Tuning a minibinder against ribosome hibernation promoting factor

The starting design is a helical minibinder of 69 residues that lays its first and third helices against ribosome hibernation promoting factor from Planctomycetota.

Target sequence: MQVTVSARHMEVSQKLREYAEEKAQKFPHFYDRVLSAEIVFDVEGIRHRCDIIVRGDHHTTFVAKEEHENPYAAFDAAEKDLERQLNRHKERHRNRKHPGMDGSPGGA

Starting design: HDEAIRILEAQLAELQEHFGADSPVAREFAAMLERVKRSGELTEEQERRMLQLYLSAMDEYYDRVFRNQ

In silico complex, binder last:
């Protein structure tokens, strides 16, 4: 899985980058068809924002956007939101995991 | 204006919780916040200095916690 970290109106410290990158490696645990995660930090005045965009196969996209006075807390909230979204999507796919069982005659 | 003060107060509370109210970083941030409260204005320079202090402290705290020393 490819992970990128960038920022608008601020620089991302190495510590914040490492924190976000390591935690983002856990997204495939919640939904194994995740292909990439893009993490964008921003600040306006004293308020921080973290946007995480996760892309999976079949053009799936999951987005979380959180604000906090602490950029680590903004990331943690957004990451937690994405965990919920990924789990929910996985459960929907589990309910639809039988495309060959719906009568489609695969190559057999 | 008043919303900015509330955000800065929340940041100070985090510094005090993580480093102690008597720590140099918490004292310096508190002193800057008191100046802002007295003037009733948060200048761009004050904002930048407080942000730099706060972010450096958060980097240090999260590095310590994340590394599990």
């Amino acid at each position: 899985m490819q992970v990128t970290v960038s920022a608008r109106h601020m620089e991302v410290s190495q510590k914040l980058r490492e924190y976000a990158e390591e935690k983002a490696q856990k997204f495939p645990h919640f939904y194994d068809r995740v292909l990439s995660a893009e993490i964008v930090f921003d600040v306006e005045g004293i308020r921080h924002r973290c946007d995480i965009i996760v892309r999976g196969d079949h053009h799936t996209t999951f987005v979380a956007k959180e604000e906090h006075e602490n950029p680590y807390a903004a990331f943690d909230a957004a990451e937690k939101d994405l965990e919920r979204q990924l789990n929910r999507h996985k459960e929907r796919h589990r309910n639809r995991k039988h495309p060959g069982m719906d009568g489609s005659p695969g190559g057999a | 204006h008043d919303e900015a003060i509330r955000i800065l107060e929340a940041q100070l509370a985090e510094l005090q919780e993580h480093f102690g109210a008597d720590s140099p970083v918490a004292r310096e941030f508190a002193a800057m916040l008191e100046r802002v409260k007295r003037s009733g204005e948060l200048t761009e320079e004050q904002e930048r200095r407080m942000l730099q202090l706060y972010l450096s402290a958060m980097d240090e705290y999260y590095d310590r916690v994340f590394r599990n020393q």

Helix 1 of the binder sits against two target loops, one carrying G45 and I46 and the other E69 and N70. Helix 3 runs past the same loops and on to a helical surface formed by the target's K15, Y19 and Y72. All structures and effects on binding described here come from computer prediction, not from experiments.

The first design makes two mutations near the end of helix 3, F66K and R67M, and its predicted binding trails that of the starting design. The binder's F66 lies against the target's Y19 and E22, while its R67 sits near another positive charge, the target's K15. The variant has no reliable placement on the target. Losing the aromatic contact may cost more than easing the repulsion gains, though the two effects cannot be separated.

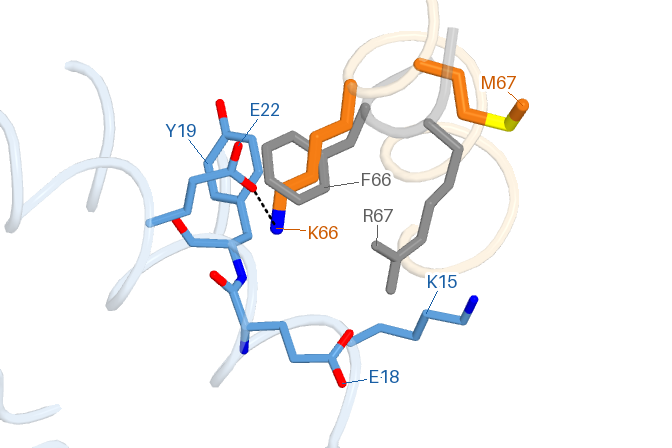
F66K and R67M near the target's K15, Y19 and E22, with old side chains in gray, new ones in orange and target residues in blue. The close-ups each come from a single predicted structure, whose polar contacts are dashed; the discussion ignores those that don't recur across predictions.

The variant with I7T and L55R is one to drop, as it is predicted to bind far worse. On helix 1, I7 touches the target's I46, R47 and E69; on helix 3, L55 rests against the target's H48 and P71. No convincing complex emerges after the change. A long, charged arginine could be a poor fit against those two rings, but this design alone cannot assign blame.

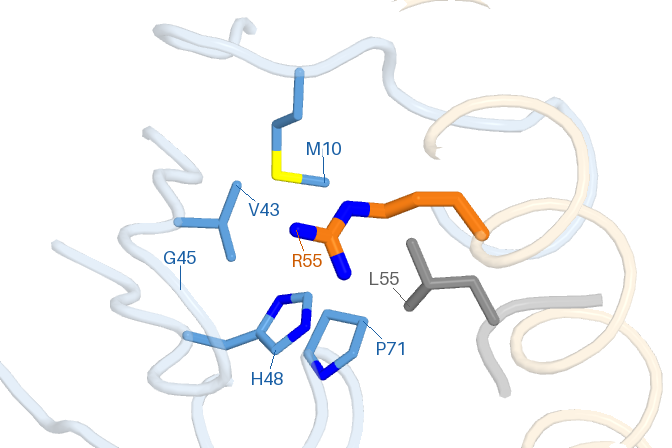
L55R beside the target's V43, H48 and P71.

With E14Q and Y62K, the binder's predicted affinity falls sharply. E14, on helix 1, hydrogen bonds to the target's N70, and Y62, on helix 3, nestles against the target's Y19 and Y72. Where the variant sits is uncertain. Lysine lacks the broad, flat face that suits a cluster of tyrosines, which is a plausible cause, although E14Q may contribute.

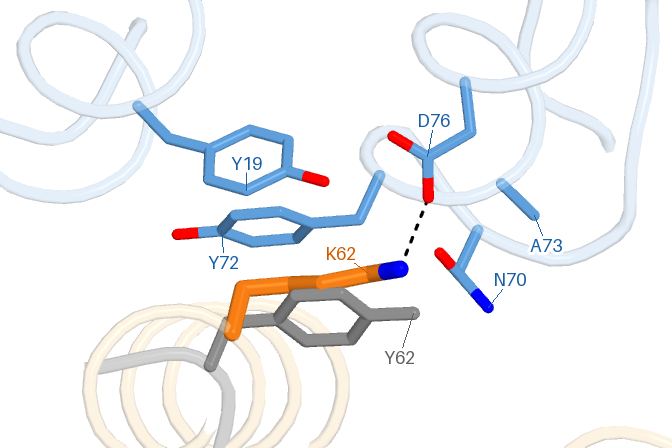
Y62K with the target's Y19, Y72 and D76.

Incorporating D59Q and D63N is expected to reduce affinity greatly. Both aspartates lie on helix 3, where D59 hydrogen bonds to the target's S13 and Y72 and D63 forms a salt bridge with the target's K15. The amide version finds no dependable position, perhaps because it removes two negative charges from around that lysine.

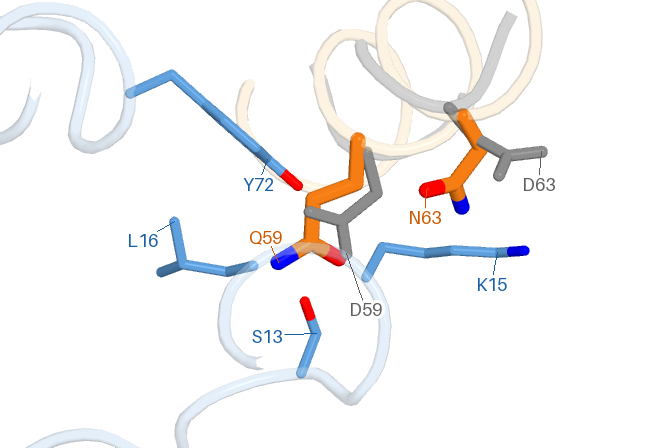
D59Q and D63N laid onto the earlier design's pose, with the target's S13, K15 and Y72.

If E3Q and M58V are made, binding is likely to be poorer. E3, early in helix 1, pairs with the target's positively charged R47, and M58 reaches from helix 3 to the target's N70 and Y72. The new contacts cannot be read with confidence. Glutamine gives up the charge, while valine is shorter than methionine and less at home in a helix, so either could be responsible.

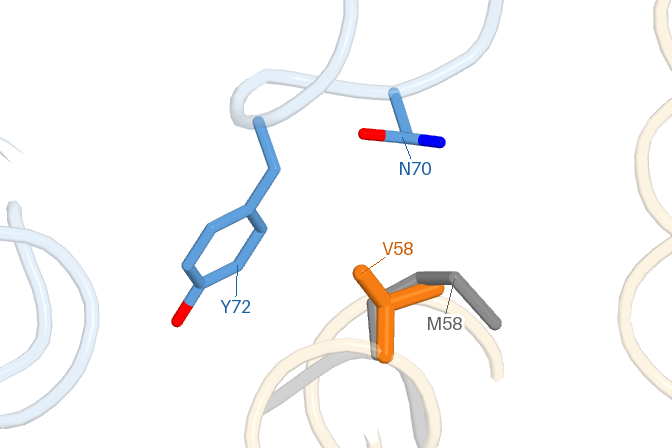
M58V next to the target's N70 and Y72.

I7T on its own: a better binder, by prediction. Threonine keeps isoleucine's contacts with the target's I46 and E69 but no longer leans on its R47. A smaller, more polar side chain may suit this partly charged patch. The result also points to L55R as the likely trouble in the earlier pair. The I7T variant becomes the working design, on which further mutations are built.

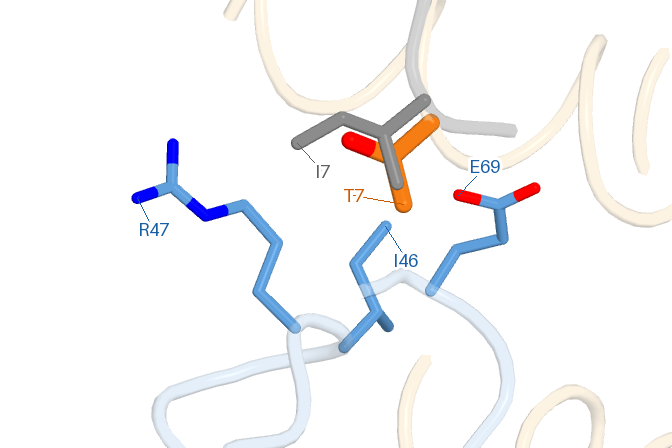
I7T facing the target's I46, R47 and E69.

Modelled binding by the D63N variant falls far behind that of the working design. Asparagine is nearly the same shape as aspartate, but it cannot form the salt bridge with the target's K15, and the binder loses its well-defined position. So large an effect from so small a change suggests that the charge itself matters.

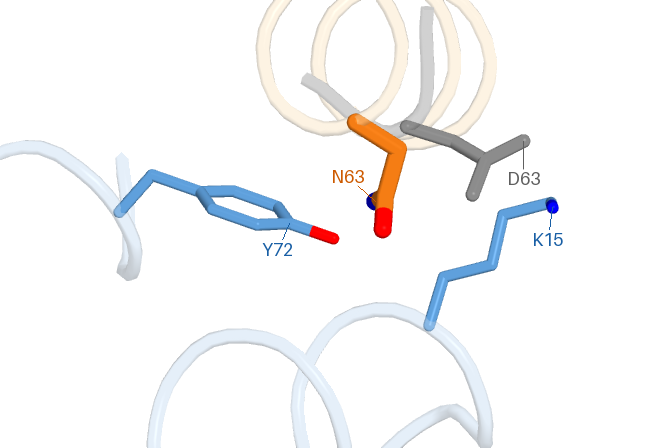
D63N with the target's K15 and Y72.

The variant with E14T and E47Q is a discard, with much weaker computed binding. Threonine only grazes the target's E69, which the binder's E14 presses against despite their shared negative charge. On helix 3, Q47 keeps glutamate's contact with the target's G45 but loses its I46. The thinner contact with both loops may outweigh any relief from repulsion.

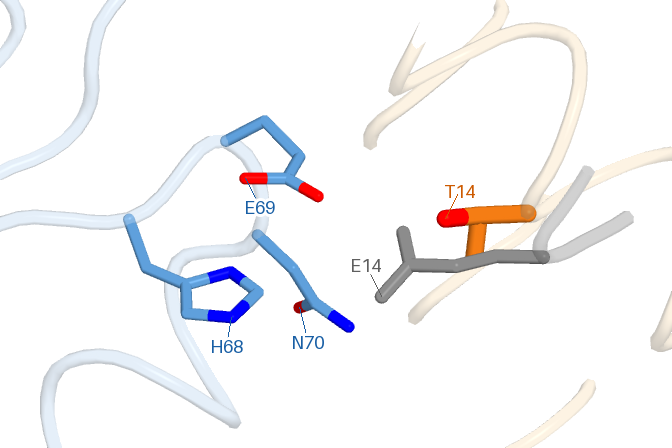
E14T beside the target's H68, E69 and N70.

With Q11W and E14Y, predicted affinity drops steeply. In the working design, Q11 reaches from helix 1 to hydrogen bond with the target's backbone at I46 and E69, and the binder's E14 lies one turn further on. The variant cannot be placed reliably. Two large rings may simply be too much bulk to fit against these loops.

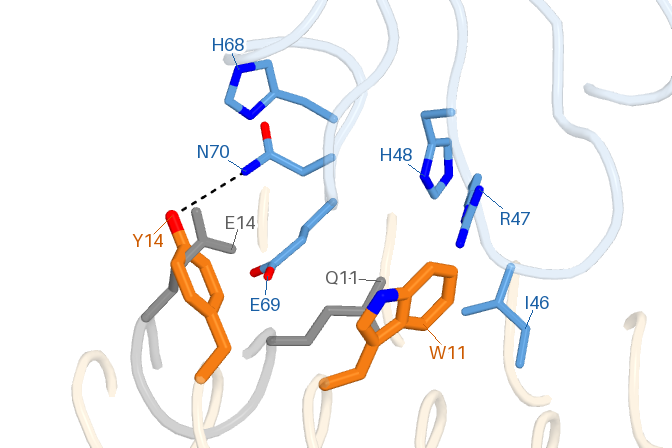
Q11W and E14Y with the target's I46, E69 and N70.

Incorporating E3H and L51F is predicted to weaken binding severely. By now the binder's E3 has no consistent partner, and its L51, on helix 3, just brushes the target's V43, G45 and H48. Such light contacts do not explain why the variant lacks a settled position, although phenylalanine might need more room than leucine leaves.

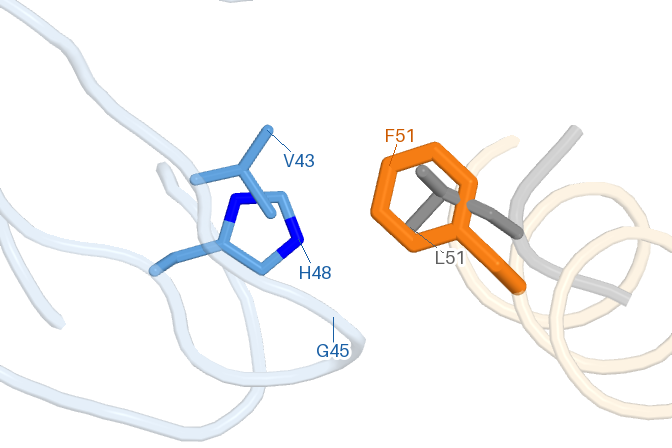
L51F near the target's V43, G45 and H48.

If E14T and Y62N are made, binding is expected to be far poorer. Asparagine removes the ring that meets the target's Y19 and Y72, threonine shortens the side chain facing its E69, and the modelled complex becomes unreliable. Both designs that replace the binder's Y62 fare badly, but both also change its E14, so the tyrosine's importance remains an inference.

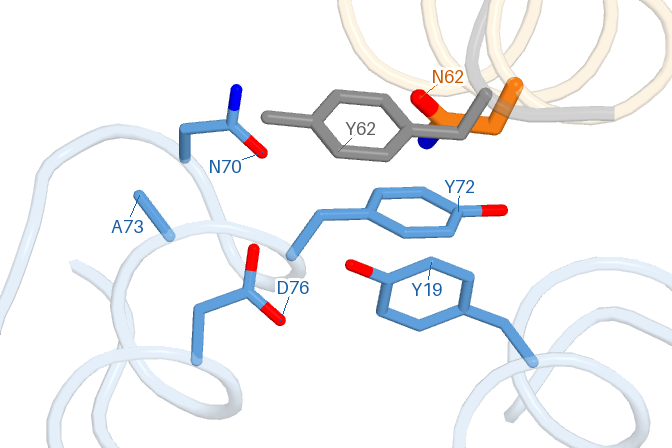
Y62N laid onto the earlier design's pose, with the target's Y19 and Y72.

D59N: a much worse binder in the prediction. The binder's D59 lies against the target's K15 while hydrogen bonding to its S13 and Y72; with asparagine, no clear binding arrangement is found. A carboxylate offers hydroxyl groups two strong acceptors and also complements a nearby lysine. A neutral amide probably does both jobs less well.

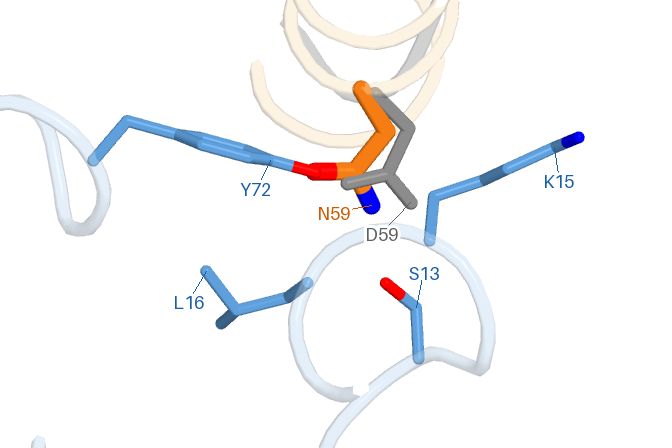
D59N laid onto the earlier design's pose, with the target's S13, K15 and Y72.

Predicted binding by the variant with Q11M and E47Q surpasses that of the working design. Methionine trades glutamine's backbone hydrogen bonds for close contact with the target's I46 and E69. Q47 keeps touching the target's G45 and I46 and adds a hydrogen bond to the backbone of that glycine, plausibly because an amide can donate one where glutamate cannot. Either mutation could drive the gain, and both are carried forward. In hindsight, E14T looks the likelier culprit in the earlier pairing with E47Q.

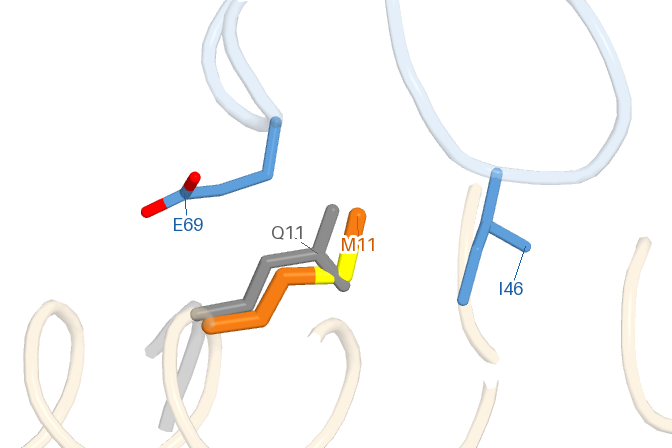
Q11M with the target's I46 and E69.

The L55Y variant is another to set aside, since it is modelled to bind far worse. Leucine fits against the target's H48 and P71, whereas tyrosine leaves the binder without a trustworthy placement. Tyrosine and the earlier arginine are both longer and more polar than leucine, which suggests that this spot prefers a compact hydrophobic side chain.

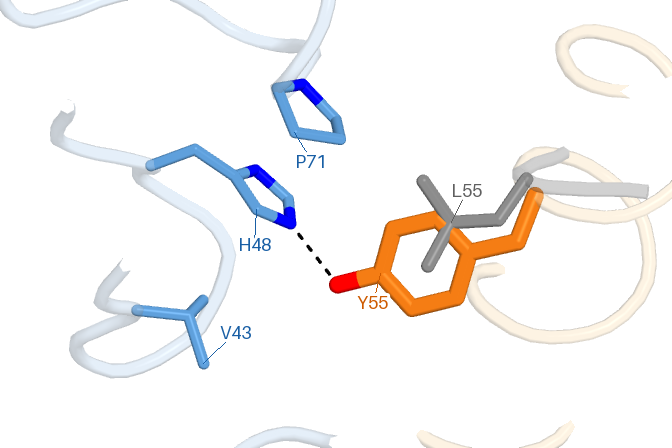
L55Y beside the target's V43, H48 and P71.

With M11R, computed affinity falls a long way. Methionine lays a flexible, nonpolar chain against the target's I46 and E69. Arginine might seem a natural partner for that glutamate, yet the variant has no well-supported position. Uncharged glutamine and methionine are both accommodated here, so arginine's size or the cost of burying its charge may be the problem.

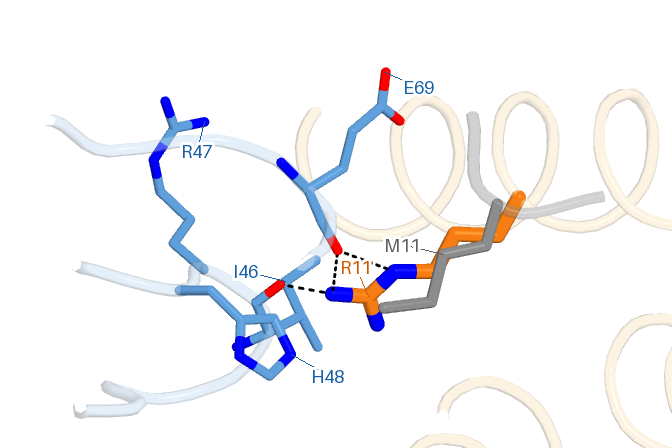
M11R among the target's I46, R47, H48 and E69.

Incorporating A4E and Y54F is predicted to boost affinity. Position 4, on helix 1, only skims the target's I46 before and after. On helix 3, phenylalanine lies against the target's E69 and N70 just as tyrosine does. The starting design's hydrogen bond from Y54 to the target's E69 backbone is already absent in the working design, so the hydroxyl may be dispensable. Still, the unchanged contacts do not explain the gain. Both mutations join the working design.

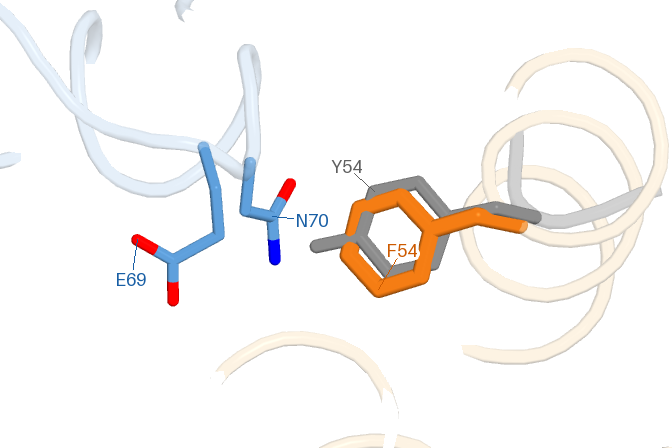
Y54F against the target's E69 and N70.

If E3L is made, binding is likely to be comparable. The binder's E3 makes only glancing contact with the target's R47, and leucine finds no lasting partner. A salt bridge appears at the far end, between the binder's R67 and the target's E18, without a net predicted benefit. Position 3 seems to matter little at this stage, and the working design keeps glutamate.

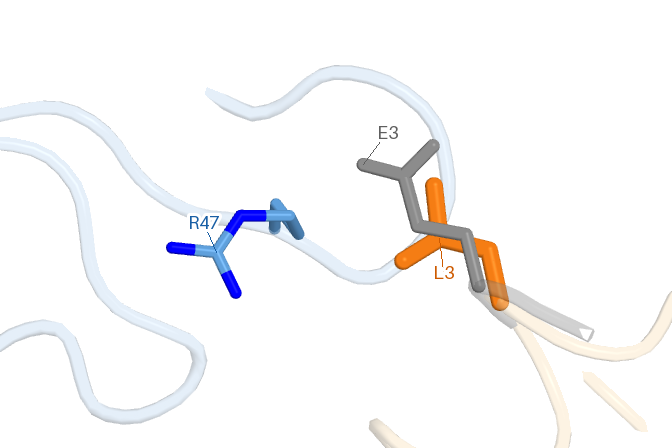
E3L near the target's R47.

H1F with E4D: a far worse predicted binder. Position 1, at the binder's unstructured tip, makes no regular contact with the target as either residue. Aspartate at position 4 actually touches the target's I46 more than glutamate does, so lost contacts are no explanation. Aspartate's weaker tendency to form a helix is one possibility.

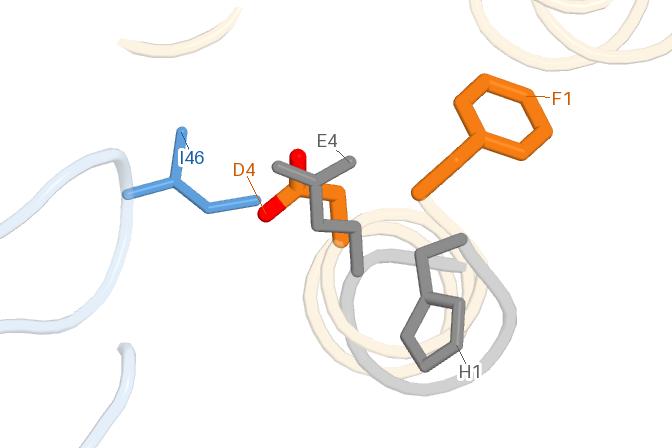
E4D and H1F with the target's I46.

Binding by the T7F variant is predicted to trail that of the working design. The binder's T7 now touches only the target's I46, and phenylalanine extends to its R47 and E69 as well. The original isoleucine reaches those same residues and also does worse than threonine. More contact need not help, and a bulky hydrophobic group may sit poorly beside these charged side chains.

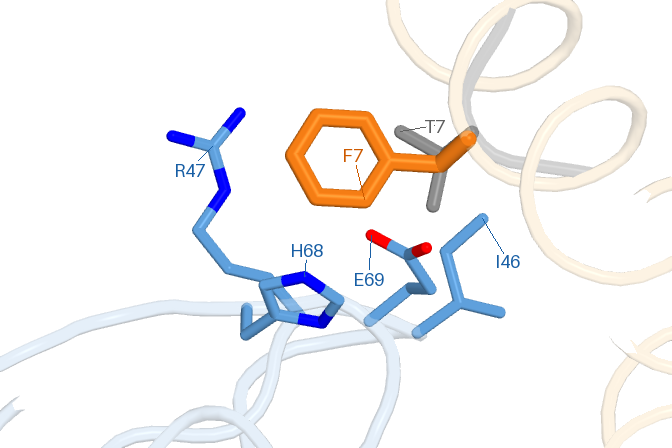
T7F facing the target's I46, R47 and E69.

The best design overall carries A4E, I7T, Q11M, E47Q and Y54F. It is predicted to bind far better than the starting design, and its interface is modelled with confidence.

Final design: HDEEIRTLEAMLAELQEHFGADSPVAREFAAMLERVKRSGELTEEQQRRMLQLFLSAMDEYYDRVFRNQ

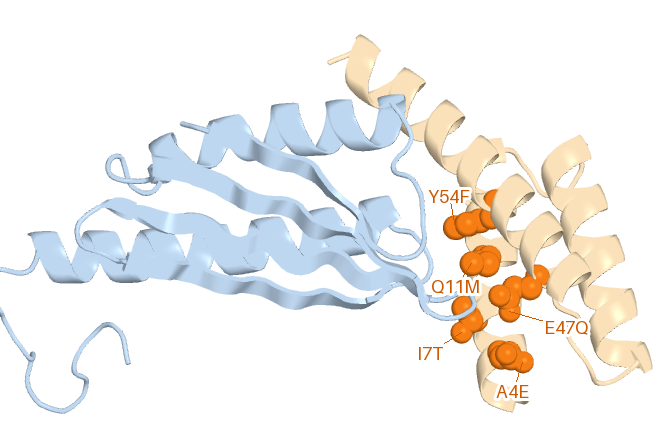
The whole final complex, with the target in pale blue, the binder in pale orange and the side chains that differ from the start as orange spheres.

The predictions most clearly favor keeping three residues on the binder's helix 3: D59 for the target's S13, Y72 and K15, D63 for that same lysine, and a compact, hydrophobic L55 for the target's H48 and P71. They also lean toward keeping the binder's M58 and aromatic Y62 and F66 around the target's tyrosines, and its E14 by the target's N70, although that evidence comes only from paired mutations.

At the target's loops, the predictions favor a binder with a small threonine at position 7, a flexible methionine at 11 together with glutamine at 47, and phenylalanine at 54 together with glutamate at 4. They argue against neutralizing either helix 3 aspartate at 59 or 63, putting a bulky hydrophobic residue at 7, or placing very large or positively charged side chains at 11 or 55.